The target is a BrnT family toxin from Pseudomonadota: MELEYDHDKDVRNLAKHGVSLAEASRLESDTLLAWEDRRKHYGEPRMAGLALMNDRLYSVVHVERGARRRIISLRKANRREVNRYASEN

The starting binder is an antibody Fv: VH: EVQLVQSGAEVKKPGESLKISCKGSGYRFKKLQVGWVRQMPGKGLEWMGMILLVESFIRYSPSFQGQVTISADKSITTAYLQWSSLKASDTAMYYCARKRYLRFHLTLDPWGQGTLVTVSS VL: DIVMTQTPLSSPVTLGQPASISCRSSQSLVKSGGSNRLSWLQQRPGQPPRLLIYKVSERFSGVPDRFSGSGAGTDFTLKISRVEAEDVGVYYCMQSLRVPLTFGGGTKVEIK

Structure prediction before any mutation:
Amino acid sequence: MELEYDHDKDVRNLAKHGVSLAEASRLESDTLLAWEDRRKHYGEPRMAGLALMNDRLYSVVHVERGARRRIISLRKANRREVNRYASEN
Amino acid sequence: EVQLVQSGAEVKKPGESLKISCKGSGYRFKKLQVGWVRQMPGKGLEWMGMILLVESFIRYSPSFQGQVTISADKSITTAYLQWSSLKASDTAMYYCARKRYLRFHLTLDPWGQGTLVTVSS
Amino acid sequence: DIVMTQTPLSSPVTLGQPASISCRSSQSLVKSGGSNRLSWLQQRPGQPPRLLIYKVSERFSGVPDRFSGSGAGTDFTLKISRVEAEDVGVYYCMQSLRVPLTFGGGTKVEIK
Repeated sequence: MELEYDHDKDVRNLAKHGVSLAEASRLESDTLLAWEDRRKHYGEPRMAGLALMNDRLYSVVHVERGARRRIISLRKANRREVNRYASEN
Repeated sequence: EVQLVQSGAEVKKPGESLKISCKGSGYRFKKLQVGWVRQMPGKGLEWMGMILLVESFIRYSPSFQGQVTISADKSITTAYLQWSSLKASDTAMYYCARKRYLRFHLTLDPWGQGTLVTVSS
Repeated sequence: DIVMTQTPLSSPVTLGQPASISCRSSQSLVKSGGSNRLSWLQQRPGQPPRLLIYKVSERFSGVPDRFSGSGAGTDFTLKISRVEAEDVGVYYCMQSLRVPLTFGGGTKVEIK
């Protein structure tokens, strides 16, 4: 699975969250909890997920494109998301 | 491969304290979610609670809230289950298990070998 | 809490014959838009439990194909197509939809 991202989105993500989308390559895939994000849909389905990186839980949004994964956003998980990760499947 | 090794069997009297351990081995211990499960003699399995080591996040089953303490020492990748004052009804086998997501489904794998706690007068 | 009810309590079986274990939940185990949050565990005599099946029907690594799971919603089944001596033990269903995790009461499979 190769990772890709839009450079303009990366700039915005870094400015907003202090994290480059490139860092998604460091997410521990065997810790990933993911689900389809169906709150809005304009084009491709988006996946939301929680996974570990750098001794912290991170929230990631991405789109699957065949053998590639396009990263849309990446940020540290908030308290509600940590609780979801620990309490939900 | 992750393995969970628990501390040895304990024989205690009512009123005594006890702390049992569950140590993980393998490269990915910082990422452990450790759950504790009680099995009373001749009975089934009961979820006691869990700890997500990296966030030090602890959640108890309501039946066990206030009855036990779950904790961890991340530096040696060990989770603990602790009683301040044991009762005879605490006599049981106690398992730790890794709580993980396998293809986005919560599973319990692997399990520790169990720690038998016997509390009798 | 989600109550898990297993039947039968004991299932004595002749070697090579099938066994079937039922598990029913007090609430649907379907996550919104997703799969059912039901697993099966096996506990052989004197051993800790081990994962057999997750996601209702997905066999865990190393589990023989004589084990199969089925069901949806509140009604689930574990089947052993041909019981072998090593299959003796207690089988538990487990729901992972809501905390606390809850288990069925167990079904003892034994050779008669």

The site centers on the target helix from V82 to S87 and the tail residues E88 and N89, and extends across L33, L52, R56 and L57 to the acidic loop residues E28, D30 and D55. The antibody's CDR-H1 faces this acidic patch, CDR-H2 spans the strands and helix, and CDR-H3 joins the light chain around the tail.

Antibody residues are marked heavy or light, and numbering is sequential along each chain. All structures and outcomes here are computed predictions, not measurements, and real binding may differ.

## Variant 1: light R37D

With light R37D, predicted affinity is far lower. The arginine in CDR-L1 rests against target N89, and the variant cannot be placed reliably on the target. Aspartate is much shorter and may be repelled by the acidic tail. The starting design remains the parent sequence, meaning the best so far and the basis for the next variant.

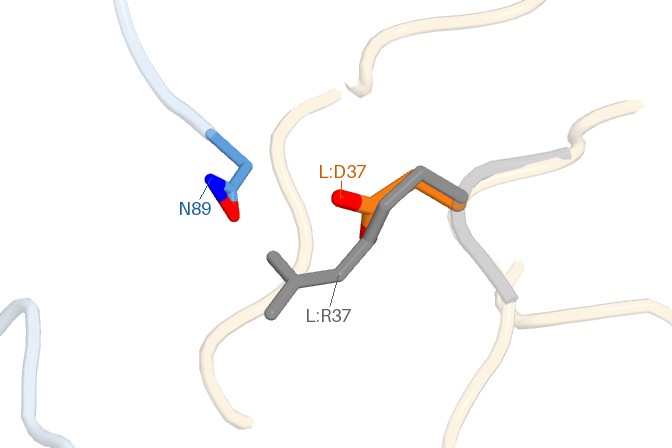
Light R37D beside target N89, laid onto the parent's pose, with the old side chain gray, the new one orange and the target blue. Only one of the repeated predictions is pictured each time, with dashes for its possible hydrogen bonds; only those that persist from model to model count as bonds in the text.

## Variant 2: light V99Q

Light V99Q lowers predicted affinity and is dropped. In CDR-L3, valine sits against target S87 at the end of the helix. A longer, polar glutamine may fit poorly there, although the variant's binding geometry is too uncertain to confirm this.

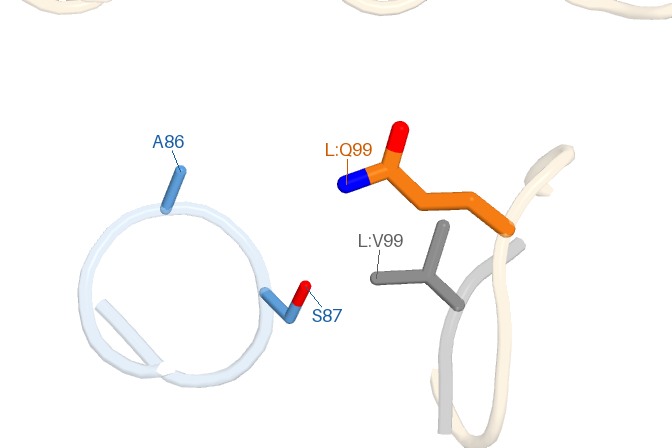
Light V99Q with target A86 and S87.

## Variant 3: heavy K99M

Predicted affinity is lower for heavy K99M, so lysine stays. This CDR-H3 lysine donates a hydrogen bond to the backbone of target A86. Methionine has a similar reach but cannot donate that bond, a plausible cost where a helix ends in exposed carbonyls. No dependable structure emerges for this complex.

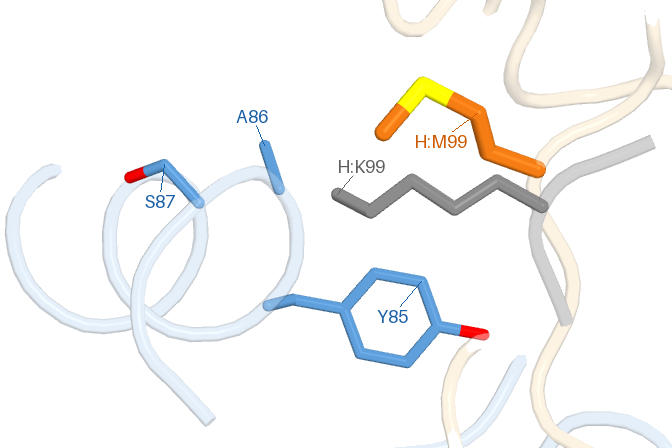
Heavy K99M with target Y85, A86 and S87.

## Variant 4: heavy Y101H

Heavy Y101H leaves predicted affinity about the same. Tyrosine lies against target L33, Y85 and N89 and hydrogen-bonds to the backbone of Y85 and E88. Histidine keeps only the interactions with Y85, and heavy F104 also loses contact with target L32. This suggests that engaging target Y85 is the ring's main job. The parent sequence keeps tyrosine.

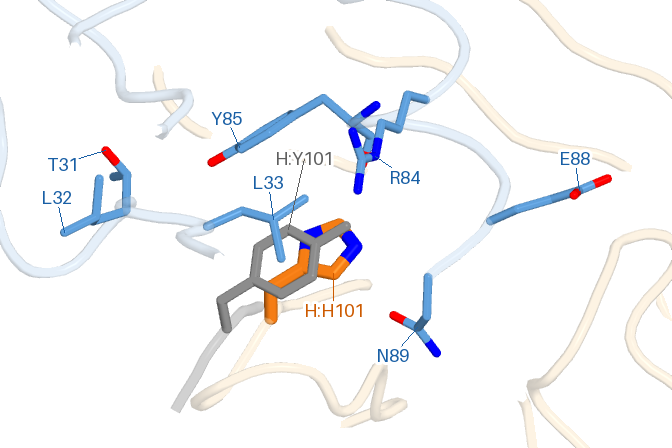
Heavy Y101H among target residues including L33, Y85, E88 and N89.

## Variant 5: heavy K30D and K99H

Together, heavy K30D and K99H give far lower predicted affinity, and neither is kept. In the parent sequence, heavy K30 forms a salt bridge with target D55, which aspartate would be expected to repel. Histidine at heavy 99 may fall short of the target A86 backbone. The variant's placement is uncertain, and the loss cannot be divided between the mutations.

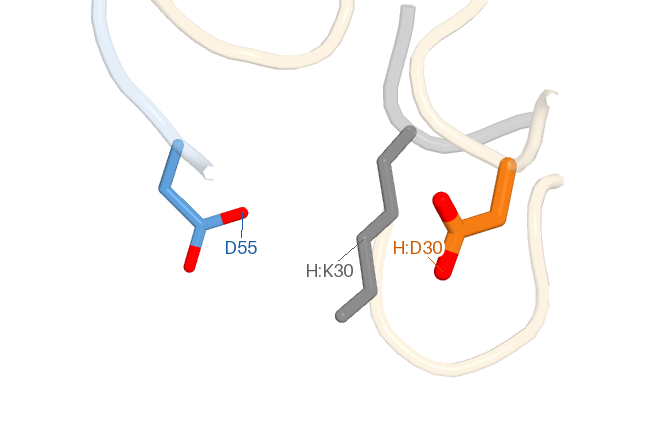
Heavy K30D with target D55.

## Variant 6: heavy R28T and K99R

Predicted affinity is essentially unchanged by heavy R28T with K99R. Neither residue at heavy 28 contacts the target consistently. Arginine at heavy 99 bonds to the backbone of target Y85 instead of A86, which fits a preference for a long, positive donor. Elsewhere, heavy K30 gains contact with target N54 and heavy L52 with target L52, while heavy Y101 loses its bond to target E88. The parent sequence stands.

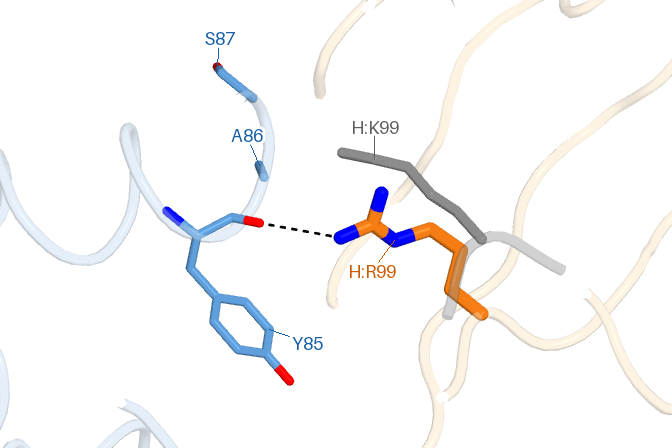
Heavy K99R with target Y85, A86 and S87.

## Variant 7: heavy F104G

Heavy F104G raises predicted affinity and enters the parent sequence. Phenylalanine leans on target L32 and A34, whereas glycine only grazes target N89. Nearby, however, heavy L106 gains a backbone hydrogen bond to N89. Glycine allows backbone shapes that other residues resist, so it may let CDR-H3 settle around the tail. A side chain that touches the target is not necessarily the best choice for its loop.

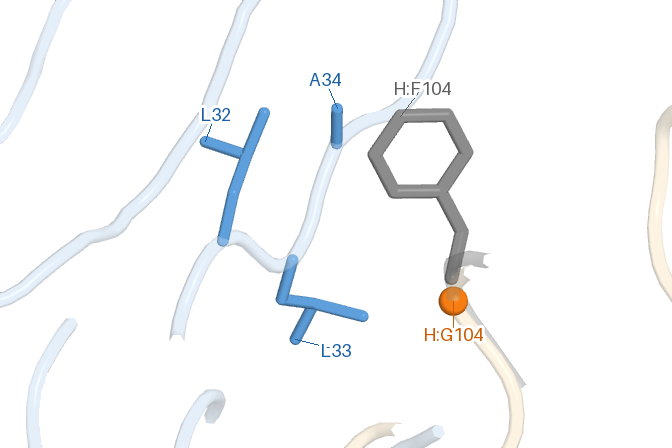
Heavy F104G with target L32, L33 and A34.

## Variant 8: light R37Q

For light R37Q, predicted affinity is lower, and arginine is retained. Glutamine replaces packing against target N89 with a hydrogen bond. Light K31 shifts its bond from the backbone of N89 to the side chain, and heavy L106 loses its backbone bond to that residue. The new bonds apparently do not repay the disturbed network or the lost positive charge, which R37D also removes.

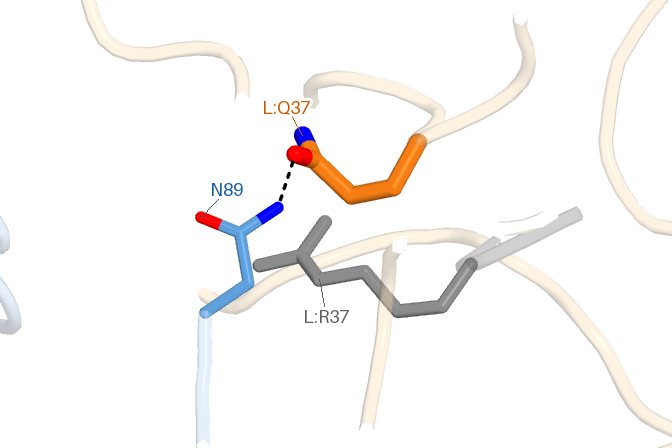
Light R37Q with target N89.

## Variant 9: heavy E55D and light V99L

Combining heavy E55D with light V99L makes predicted affinity far lower, and both are discarded. Heavy E55 forms a salt bridge with target R56, bonds to the L57 backbone and touches L57 and V82, while light V99 meets target S87. Aspartate may be too short and leucine too bulky, but the variant has no reliable arrangement and does not separate these effects.

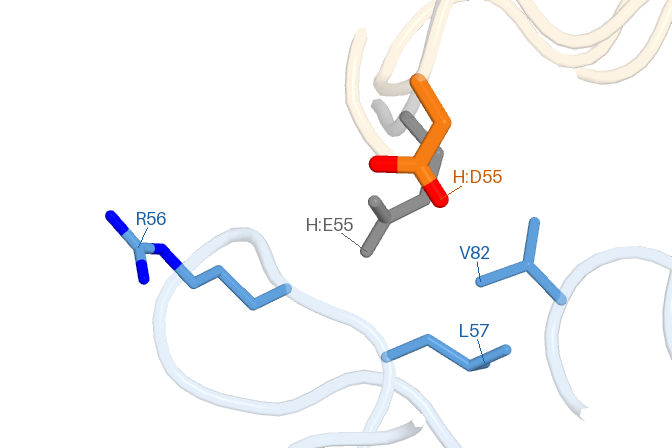
Heavy E55D with target R56, L57 and V82.

## Variant 10: heavy K31Y

Predicted affinity is higher with heavy K31Y, which is carried forward. Lysine forms salt bridges with target E28 and D30. Tyrosine gives these up to lie across target E28, L52, M53 and D55 and hydrogen-bond to the backbone of N54 and D55. Heavy R28 also gains contact with target E28, and heavy V54 and E55 with target R56. In this background, the broader fit seems to outweigh the charge pairing.

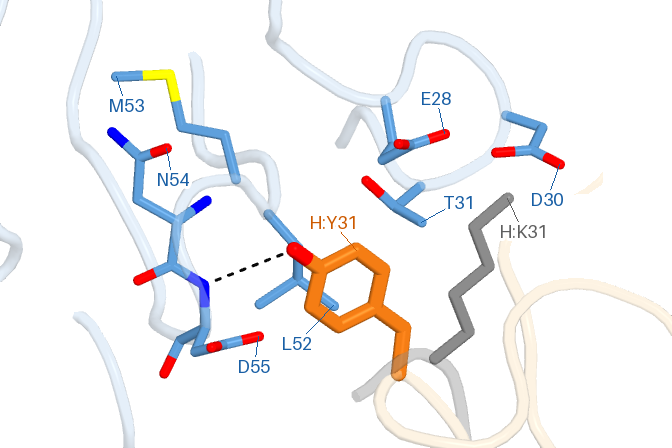
Heavy K31Y with target E28, D30, T31 and L52 through D55.

## Variant 11: heavy H105S

Heavy H105S has lower predicted affinity and is not kept. Histidine merely brushes target N89, and serine makes no lasting contact. Yet light R37 and L97 lose hydrogen bonds to the backbone of N89, and light V99 loses its backbone bond to target S87. The histidine may therefore act indirectly, holding the light chain in position against the tail.

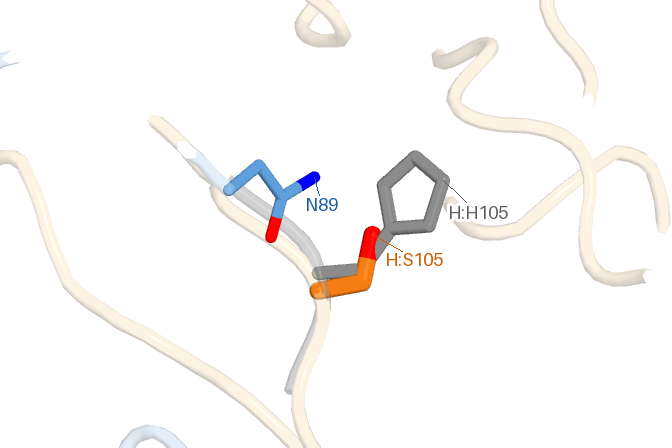
Heavy H105S with target N89.

## Variant 12: heavy E55D

On its own, heavy E55D yields far lower predicted affinity, so glutamate stays. In the current parent sequence, it lies along target R56, L57 and V82 and accepts a hydrogen bond from the L57 backbone. The variant has no well-defined bound position. Since aspartate keeps the charge but is one methylene shorter, reach is the likely requirement. This mutation could account for variant 9, leaving the effect of light V99L unknown.

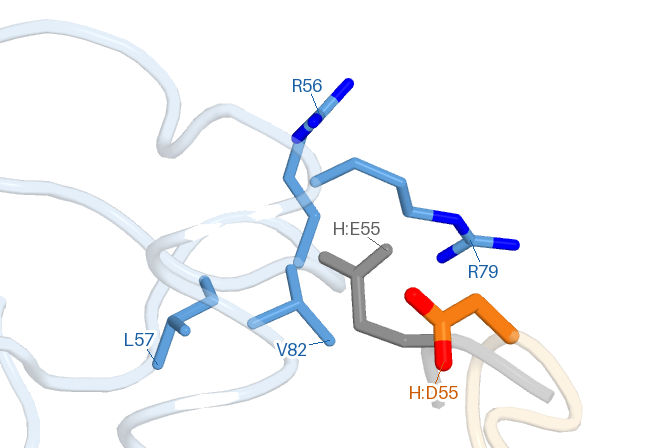
Heavy E55D laid onto the parent's pose, with target R56, L57, R79 and V82.

## Variant 13: heavy L32F and F57Y

The pair heavy L32F and F57Y gives higher predicted affinity, and both join the parent sequence. At heavy 32, phenylalanine reaches target D30 and T31, where leucine has no consistent contact. At heavy 57, tyrosine preserves the ring's fit against target V82, N83 and A86 and adds a hydrogen bond to N83. Contacts lapse between heavy R28 and target E28, heavy Q33 and target Y85, and heavy E55 and target R56. Either mutation, or both, could supply the gain.

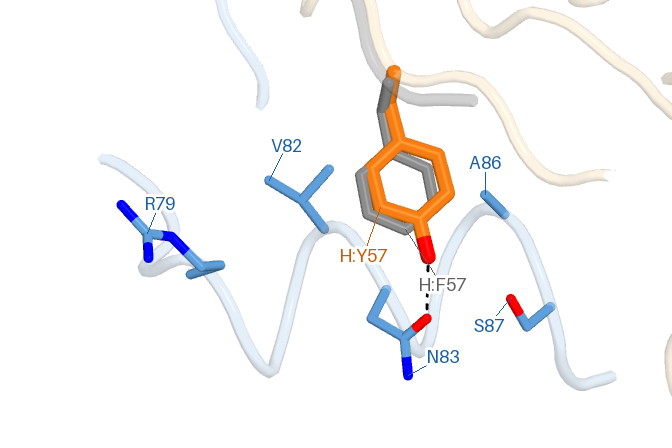
Heavy F57Y with target R79, V82, N83, A86 and S87.

## Variant 14: heavy Y31K

Heavy Y31K, a return to lysine, raises predicted affinity and is adopted. Tyrosine's hydrogen bonds to target N54 and D55 give way to salt bridges with E28 and D30. Target D55 now pairs with heavy R28 and touches heavy K30, although heavy F32 loses contact with target T31.

The only differences in background from variant 10 are heavy F32 and Y57. Perhaps the neighboring phenylalanine repositions CDR-H1 so that its positive charges meet the acidic patch better. A preference at one position is worth retesting after its surroundings change.

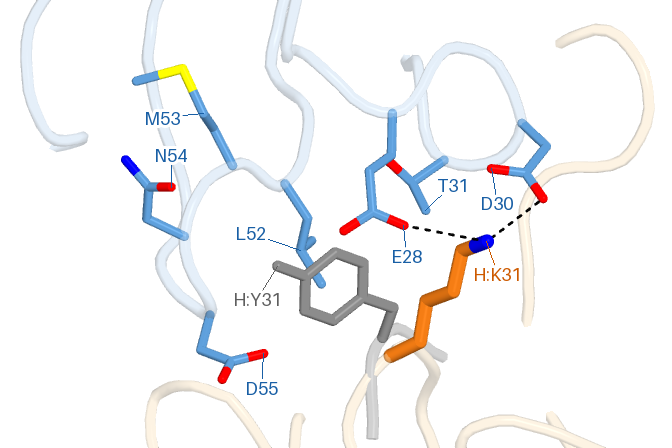
Heavy Y31K with target E28, D30, T31 and L52 through D55.

## Variant 15: light S96A

Light S96A makes no appreciable difference to predicted affinity. Both residues hydrogen-bond to target N89 through their own backbone, so the serine hydroxyl appears dispensable. The parent sequence keeps serine.

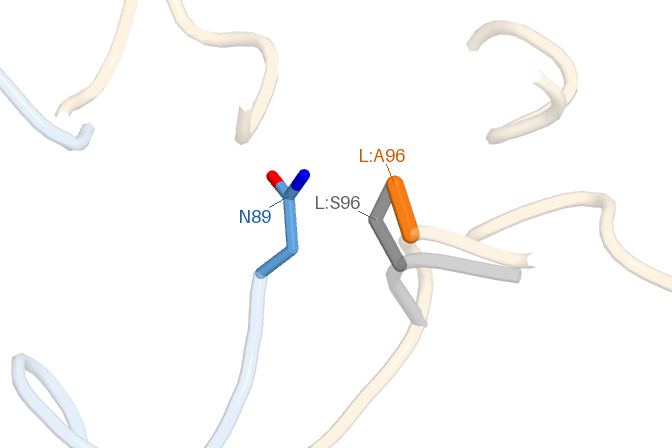
Light S96A with target N89.

## The resulting design

The best design overall is variant 14: VH: EVQLVQSGAEVKKPGESLKISCKGSGYRFKKFQVGWVRQMPGKGLEWMGMILLVESYIRYSPSFQGQVTISADKSITTAYLQWSSLKASDTAMYYCARKRYLRGHLTLDPWGQGTLVTVSS VL: DIVMTQTPLSSPVTLGQPASISCRSSQSLVKSGGSNRLSWLQQRPGQPPRLLIYKVSERFSGVPDRFSGSGAGTDFTLKISRVEAEDVGVYYCMQSLRVPLTFGGGTKVEIK

It differs from the start by heavy L32F, F57Y and F104G. Its predicted affinity is far higher, and its interface is modelled with confidence.

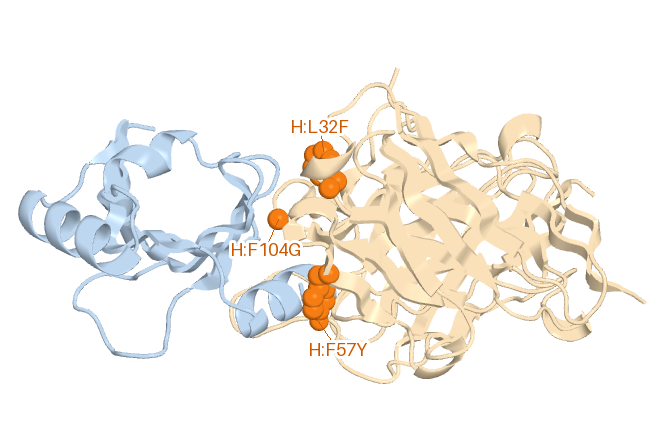
The final complex, with the target pale blue, the binder pale orange and side chains that differ from the start as orange spheres.

## What this target wants

At the acidic patch of target E28, D30 and D55, the predictions favor a positive CDR-H1, with heavy R28, K30 and K31 beside F32. The choice between lysine and tyrosine at heavy 31 depends on the background.

Along the strands and helix, they favor the full length of glutamate at heavy 55, a ring at heavy 57 against target V82, N83 and A86, and another at heavy 101 against target Y85. Heavy 99 suits a long, positive donor, either lysine or arginine. Heavy M50, L52, V54 and R59 also line the interface but are untested.

Around the tail, the predictions favor arginine at light 37, compact valine at light 99, glycine at heavy 104 and histidine at heavy 105, which appear to support hydrogen bonding to target S87 and N89. They argue against placing acids near the target's acidic groups, shortening heavy E55, removing the charge at heavy 99 or light 37, and trimming a residue simply because it makes little direct contact.